Scientist: How does a small helical binder settle against a surface that mixes exposed aromatic and aliphatic side chains with arginines and loop backbone? Nonpolar groups gain from being covered, while polar ones need a partner if they lose their water. That is the problem posed by this site on a RadC-like JAB domain-containing protein from Sphingomonadaceae.

The target sequence is: MPLLDSTQFLLLNDEWTPIHRVSADDDWREVVHELLQHDSQWLVIEQQRFDDQSPAPRWADIRFSRAISRRLRPIEVKLADHVIQGRGHHFSFRAAGLL

The starting minibinder, of 94 residues, is: MSEKEKKKEEAKEAFKELIKIFLKWLDLSEYSDDDEAIKEAAKAMVKKIKKLPDELDEDDLAVLRLIYEFIKKRAKNEEDREVAEVAKAYLDSQ

Folding the sequences together gives this model.
């Protein structure tokens, strides 16, 4: 997980409407529990860059995105997007082709 | 759609194709001993970068810079080094 950034997981329904938020600091088992409880098959990583720095991706962000995707695979949940916010802008992994 | 908008969409699609190859190269480099597959992915990236239009947006340029910096540091063969060289040439031209 990228250090000092604030990161949350946003759970989406099948229409990609947000239905629940979980801190990325929580135990992964809690994230899985919430996904199953809400019958959610889609997850968004929402990341606020520390000190409102540039949202341009860094290597650690790519590693984190890929690690979450690997953890989601066994439970048949997909990463809908990974969004980094900073300096009044955002970066979308899906729009960039990283997902 | 205007000609300017069509060119930007074409650039975005070309860049997404490059990203797919980069992710394949990354998987091969991290989890495989298949040196020939790594070289082939690098050669494909070189070809895609040389054909990139000059209409990439700031987000795509940031990703290309990240690719350049990562491959430059971890290049294992001449083909990987060429990816870094052509990526830098593109970035410097912007």
């Amino acid at each position: 997980m990228p250090l000092l950034d604030s990161t949350q997981f946003l759970l989406l329904n099948d229409e990609w409407t947000p239905i629940h938020r979980v801190s990325a600091d929580d135990d992964w088992r809690e994230v899985v529990h919430e996904l199953l409880q809400h019958d959610s098959q889609w997850l968004v990583i929402e990341q606020q860059r520390f000190d409102d720095q540039s949202p341009a991706p860094r290597w650690a962000d790519i590693r984190f995105s890929r690690a979450i995707s690997r953890r989601l695979r066994p439970i048949e949940v997909k990463l809908a997007d990974h969004v980094i916010q900073g300096r009044g802008h955002h970066f979308s992994f899906r729009a960039a082709g990283l997902l | 759609m205007s000609e300017k908008e069509k060119k930007k969409e074409e650039a975005k699609e070309a860049f997404k194709e490059l990203i797919k190859i980069f992710l394949k190269w990354l998987d091969l480099s991290e989890y495989s001993d298949d040196d020939e597959a790594i070289k082939e992915a690098a050669k494909a990236m070189v070809k895609k970068i040389k054909k990139l239009p000059d209409e990439l947006d700031e987000d795509d340029l940031a990703v290309l810079r990240l690719i350049y910096e990562f491959i430059k540091k971890r290049a294992k063969n001449e083909e990987d080094r060429e990816v870094a060289e052509v990526a830098k040439a593109y970035l410097d031209s912007q």

Colleague: All structures and outcomes here are computed rather than measured, with each effect judged by comparing how a model rates the predicted interfaces. The binder starts with two helices on the site. On helix 1, I19 rests against target G97 and L98, L23 against target L98, and F22 against target W59. L26 meets target W59 and R66, and D27 forms a salt bridge with that arginine. On helix 3, D59 and V63 touch target F91, L66 lies against target P57 and R58, and F70 against target W59.

Scientist: What does K12→Q/F22→A do?

Colleague: It ranks lower than the start, which remains the working design. On helix 1, K12 only grazes target A95, and glutamine finds no lasting partner. Alanine at 22 gives up the ring's contact with target W59, and binder R74 ends up near the like-charged target R63. Lost aromatic packing is a plausible cause, though the two changes aren't separated.

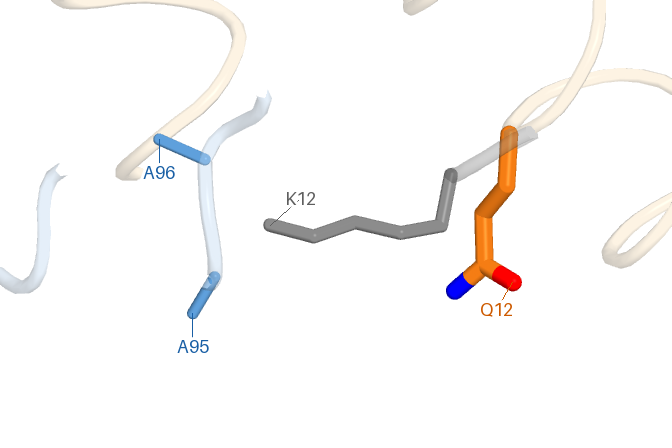
K12→Q near target A95 and A96, with the old side chain gray, the new one orange and the target's residues blue. Here and below, any dashes link polar atoms that lie close in one sampled model; the discussion ignores those that don't recur across predictions.

Scientist: How about L23→F/Y31→V?

Colleague: The calculation disfavors it relative to the start. Phenylalanine at 23 keeps target L98 and also reaches target I62 and R66, while binder V63 picks up target L98. Valine at 31 loses the tyrosine's faint touch on target R70. Extra contacts need not mean a better fit: the ring may be too bulky, although either change could be responsible.

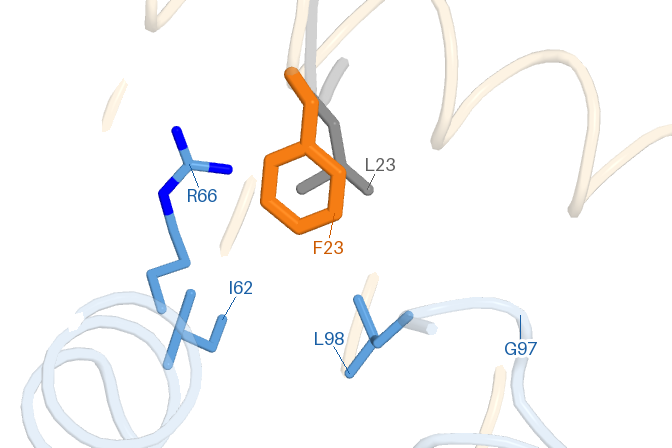
L23→F among target I62, R66, G97 and L98.

Scientist: And L66→V, on helix 3?

Colleague: That ranks higher and becomes the working design. Leucine lies against target P57 and R58, whereas valine meets target R58 and W59. Binder K16 also gains contact with target A96. The shorter branched side chain may let the helix sit more comfortably beside the tryptophan.

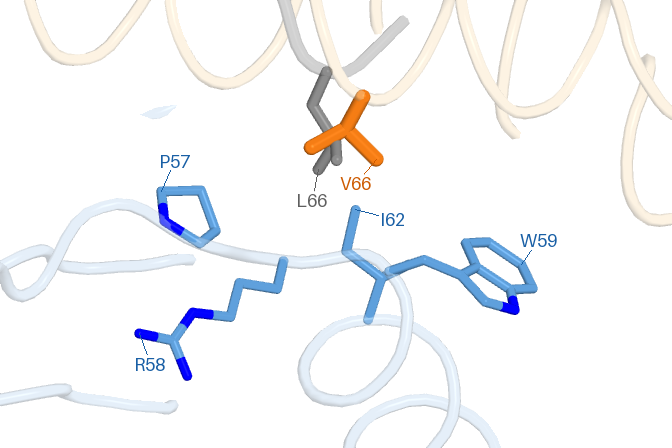
L66→V beside target P57, R58, W59 and I62.

Scientist: With V66 in place, what comes of I19→Y?

Colleague: This candidate is far less likely to bind, by the model. Isoleucine fits against target G97 and L98, but with tyrosine the binder cannot be placed reliably, so there are no new contacts to interpret. My inference is that a large, rigid ring lacks room against that loop.

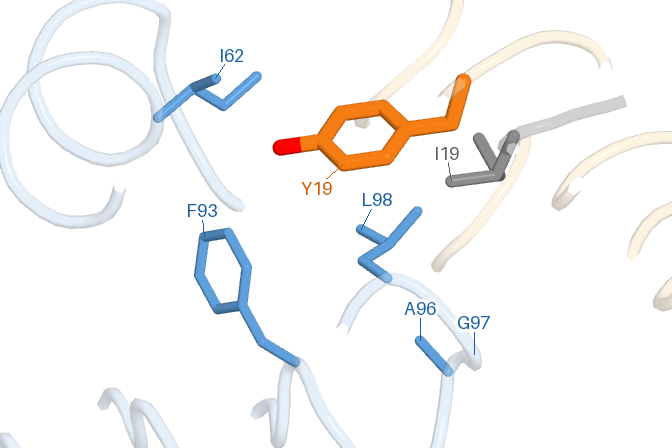
I19→Y with target I62, F93, A96, G97 and L98.

Scientist: What about I19→M/D59→S?

Colleague: It ranks lower, so neither change is kept. Methionine still touches target G97 and L98, and serine, like aspartate, touches target F91. Binder K16 adds target A95, and F22 gains contact with target W59. These contacts don't explain the drop.

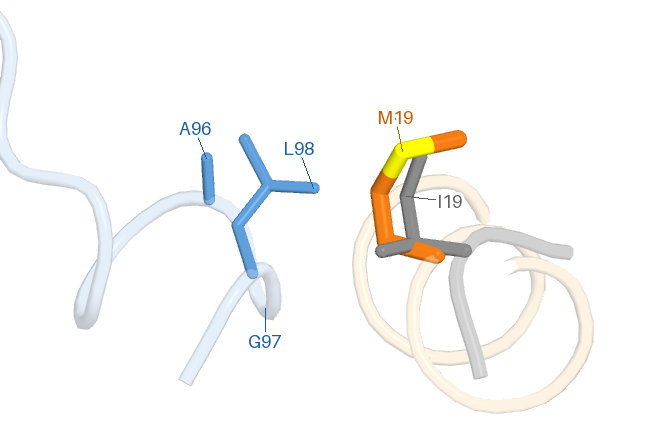
I19→M next to target A96, G97 and L98.

Scientist: How does A62→T fare?

Colleague: The calculation strongly disfavors it. This helix 3 alanine just brushes target A56 and P57. Threonine presses on target A56, and binder R74 comes close to target R63, another positive charge. A branched side chain in so close a spot may shift the helix unfavorably.

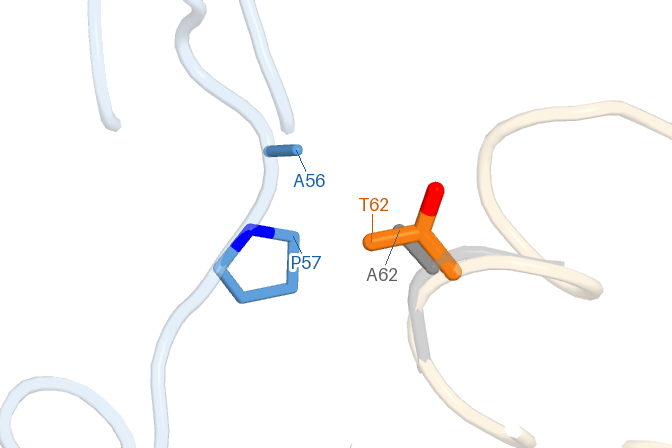
A62→T facing target A56 and P57.

Scientist: Take L23→M/E30→V, both on helix 1.

Colleague: That ranks far below the working design. Beforehand, L23 rests on target L98, and E30 lightly touches target W59 and R66. Afterwards, the model finds no trustworthy arrangement for the complex. Removing a negative charge near the arginine could matter, but so could the longer, more flexible methionine.

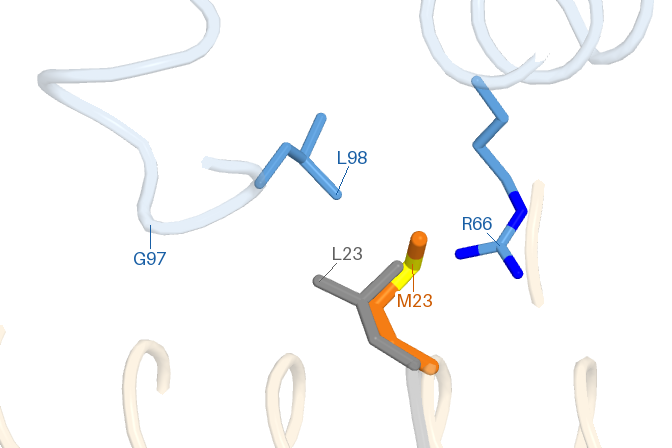
L23→M near target R66, G97 and L98.

Scientist: What happens with D27→N?

Colleague: The ranking is about level, and D27 stays. Its salt bridge to target R66 becomes a hydrogen bond from asparagine. The amide has a similar shape and still offers the arginine an oxygen, which suggests that a neutral polar partner is enough here.

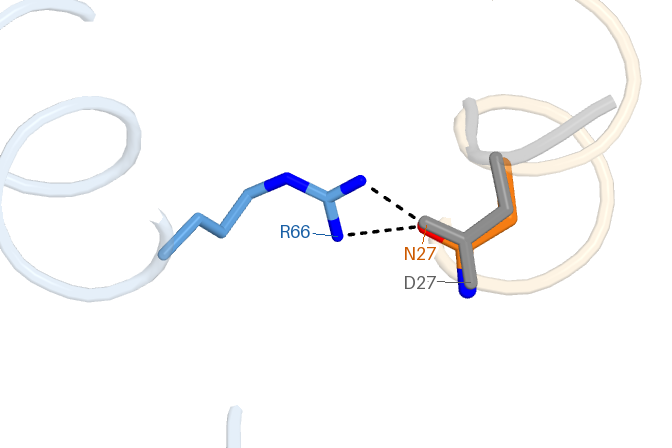
D27→N alongside target R66.

Scientist: And L23→W by itself?

Colleague: By the model, it is much less likely to bind. Tryptophan adds target I62 and R66 to leucine's contact with target L98. Elsewhere, binder K12 hydrogen-bonds to the backbone of target A95, F22 gains target W59, and V63 gains target L98. However, binder K16 loses target A96 and I19 loses target G97. The indole may lever helix 1 out of position along that loop, a reading that also fits the phenylalanine candidate's lower rank.

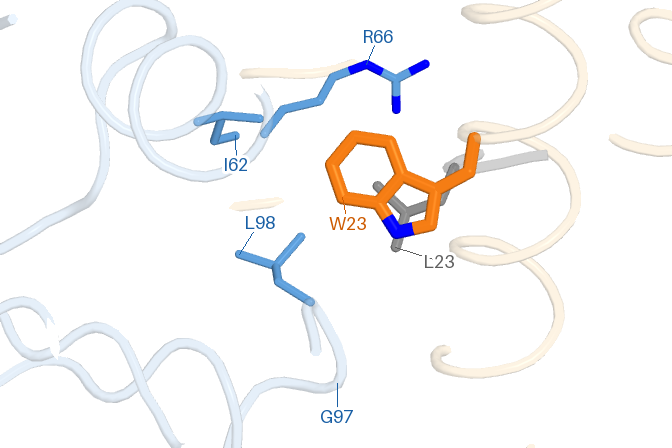
L23→W amid target I62, R66, G97 and L98.

Scientist: Where does I19→S land?

Colleague: It is favored by the calculation and joins V66 in the working design. Serine keeps isoleucine's contacts with target G97 and L98 and adds a hydrogen bond to the backbone of target A96. Binder K16 gains target A95, and V63 gains target L98. Exposed backbone offers polar partners at close range, so a small hydroxyl probably suits it better than isoleucine, methionine or tyrosine does.

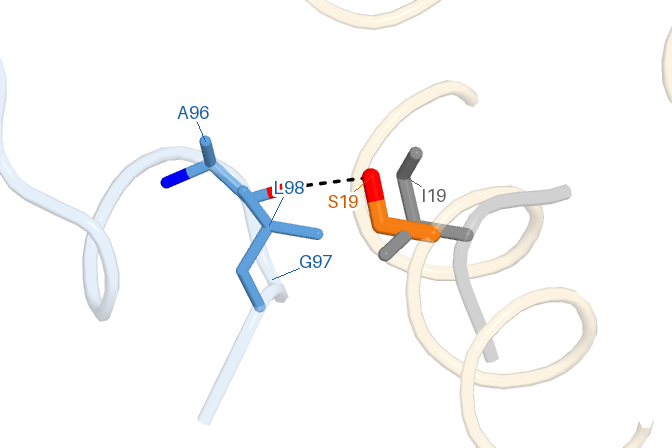
I19→S by target A96, G97 and L98.

Scientist: What does the model make of F15→M/F70→E?

Colleague: The pair ranks higher, and both changes carry forward. Position 15, on helix 1, only skims target A96 with either residue. On helix 3, glutamate lies against target W59 as phenylalanine does. Binder L23 gains target L99, while V63 loses target L98. Glutamate can lay its methylenes on a ring, and its charge may suit an arginine-rich surface, but neither change can be credited alone.

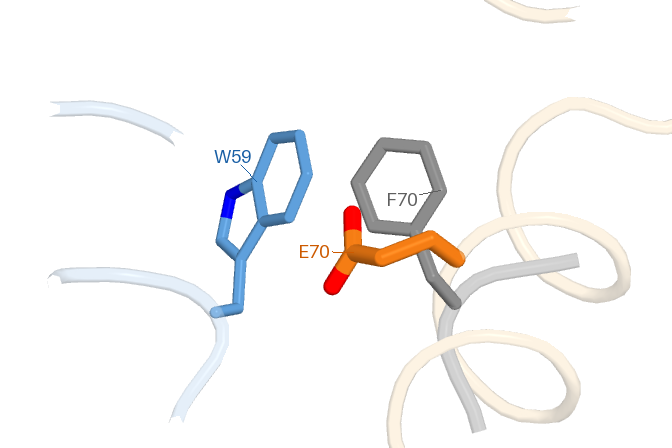
F70→E against target W59.

Scientist: On that background, what about D59→T?

Colleague: It is about as likely to bind, by the model, so D59 remains. Threonine preserves the contact with target F91 and adds target A56. Apparently the aspartate's charge isn't essential, and the added packing brings no clear benefit.

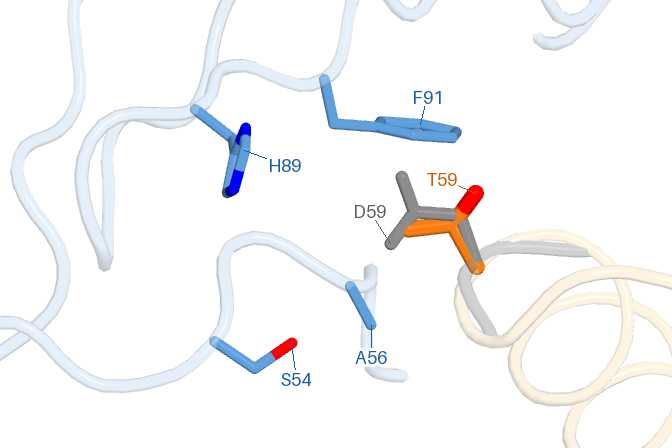
D59→T with target S54, A56, H89 and F91.

Scientist: And its neighbor, E58→L?

Colleague: The calculation has no real preference, and E58 is retained. Leucine gives up the salt bridge with target R87 and finds no stable contact. Meanwhile, binder K20 makes a backbone-to-backbone hydrogen bond with target G97, D59 hydrogen-bonds to target H89, and R74 meets target W59. Those gains may offset the loss, or the bridge may contribute little.

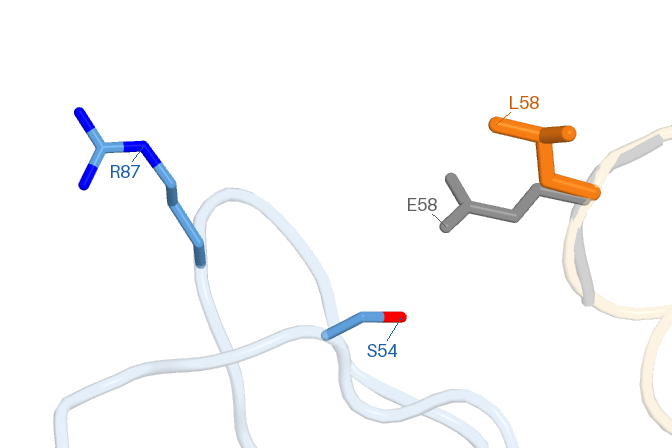
E58→L near target S54 and R87.

Scientist: What follows from L23→E?

Colleague: It ranks about the same, leaving leucine in place. Glutamate keeps target L98, loses target L99 and forms a salt bridge with target R66. Binder K20 gains a backbone hydrogen bond to target G97, and A62 settles on target A56. The position seems able to trade some nonpolar contact for charge pairing.

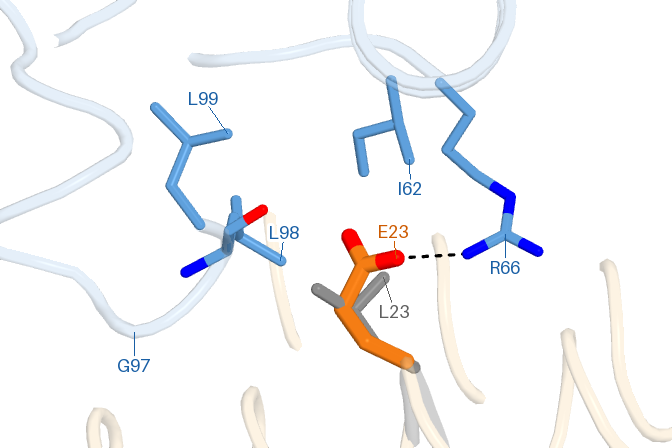
L23→E among target I62, R66, G97, L98 and L99.

Scientist: How does K16→Y/Y31→F compare?

Colleague: It roughly ties with the working design and isn't adopted. Tyrosine at 16 covers target A95, A96 and G97 just as lysine does, while phenylalanine at 31 loses the marginal contact with target R70. Binder K20 hydrogen-bonds to the backbone of target L99, and R74 reaches target W59, with no evident net gain.

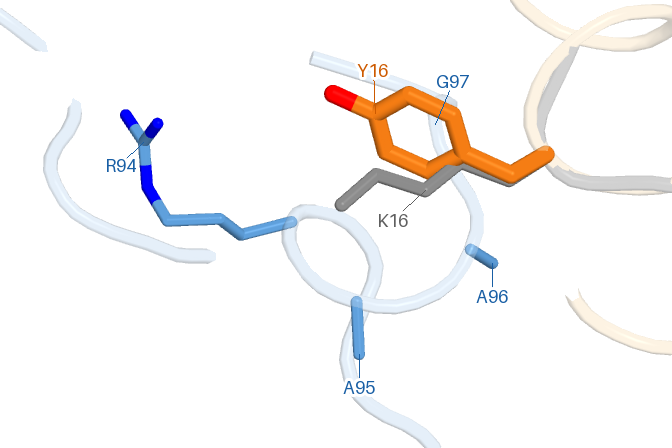
K16→Y beside target R94, A95, A96 and G97.

Scientist: And K16→V/E58→Y?

Colleague: This candidate is neither favored nor disfavored, so the working design stands. Of lysine's partners, valine keeps only target A96. Tyrosine at 58 exchanges the salt bridge to target R87 for contact with target A56. Both positions look tolerant, though opposing effects could be cancelling.

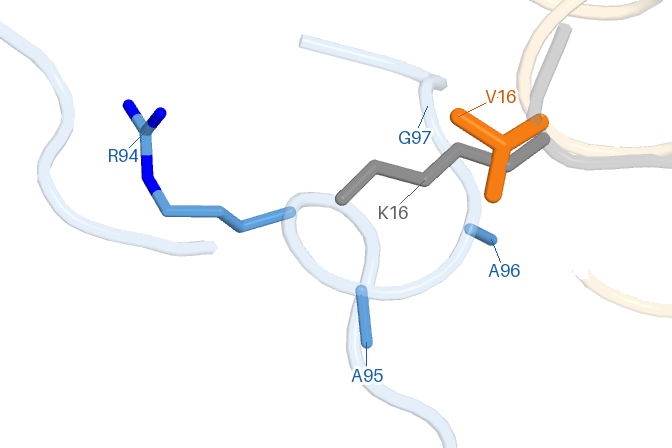
K16→V next to target R94, A95, A96 and G97.

Scientist: What is the effect of K73→E?

Colleague: The rank hardly moves, and K73 stays. Neither side chain at this helix 3 position holds a contact with the target, which probably explains why reversing the charge matters so little.

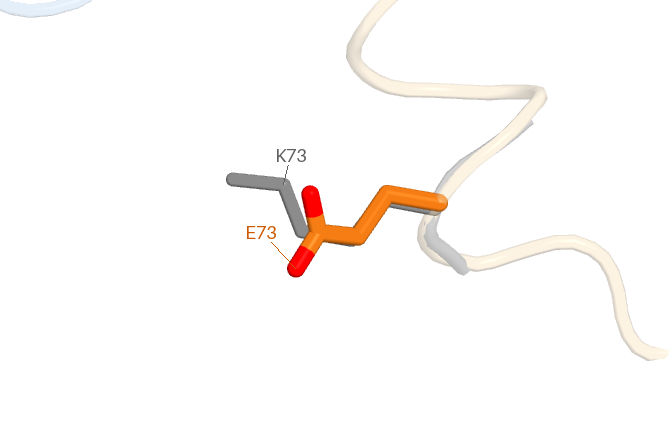
K73→E, with no target residue near enough to be drawn.

Scientist: What about M15→E/Y31→G?

Colleague: By the model, binding is about equally likely, and neither change is taken up. Glutamate at 15 grazes target A96 as methionine does, and glycine drops the tyrosine's slight contact with target R70. Both helix 1 positions appear peripheral, although glycine generally costs a helix some stability.

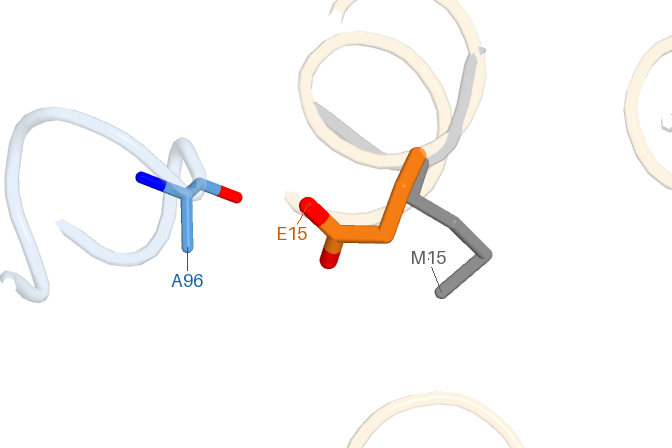
M15→E near target A96.

Scientist: Which design ranks highest overall?

Colleague: The one carrying F15→M/I19→S/L66→V/F70→E. It ranks far higher than the start, and its interface is predicted with confidence.

Its sequence is: MSEKEKKKEEAKEAMKELSKIFLKWLDLSEYSDDDEAIKEAAKAMVKKIKKLPDELDEDDLAVLRVIYEEIKKRAKNEEDREVAEVAKAYLDSQ

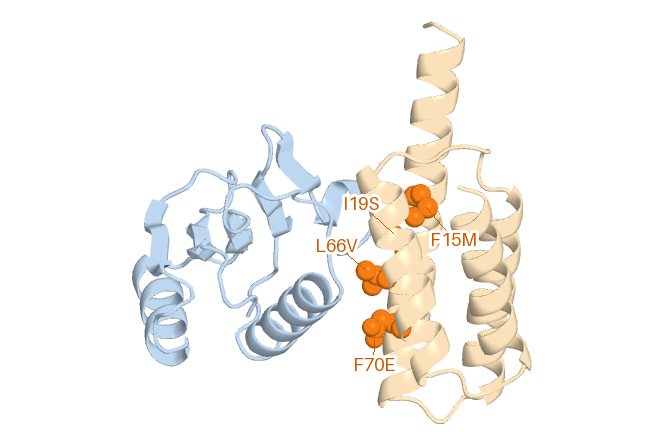
The whole final complex, with the target pale blue, the binder pale orange and the side chains that differ from the start as orange spheres.

Scientist: So what does this target want from a binder?

Colleague: The predictions favor two helices with compact side chains where they approach the target closely. On helix 1, they favor serine at 19, hydrogen-bonded to the backbone of target A96 and resting on target G97 and L98. Binder K16 and K20 lie along the same loop. Leucine at 23 covers target L98 and L99, with glutamate a comparable alternative, and L26 covers target W59 and R66. Binder D27 and E30 both pair with target R66, though asparagine serves about as well at 27.

On helix 3, they favor alanine at 62 and valine at 66, the latter against target R58, W59 and I62. Binder V63 meets target P57 and F91, and aspartate or threonine at 59 also touches that ring. Glutamate at 70 lies on target W59, with support only as a pair with M15. Binder E58 bridges to target R87 but appears replaceable.

The clearest things to avoid, by the model, are tyrosine at 19, tryptophan at 23 and threonine at 62, all of which add bulk. Removing binder F22 or E30 also deserves caution, although that evidence comes from paired changes. Overall, the predictions favor side chains that fit the available space and partner nearby polar groups over those that simply touch more of the target.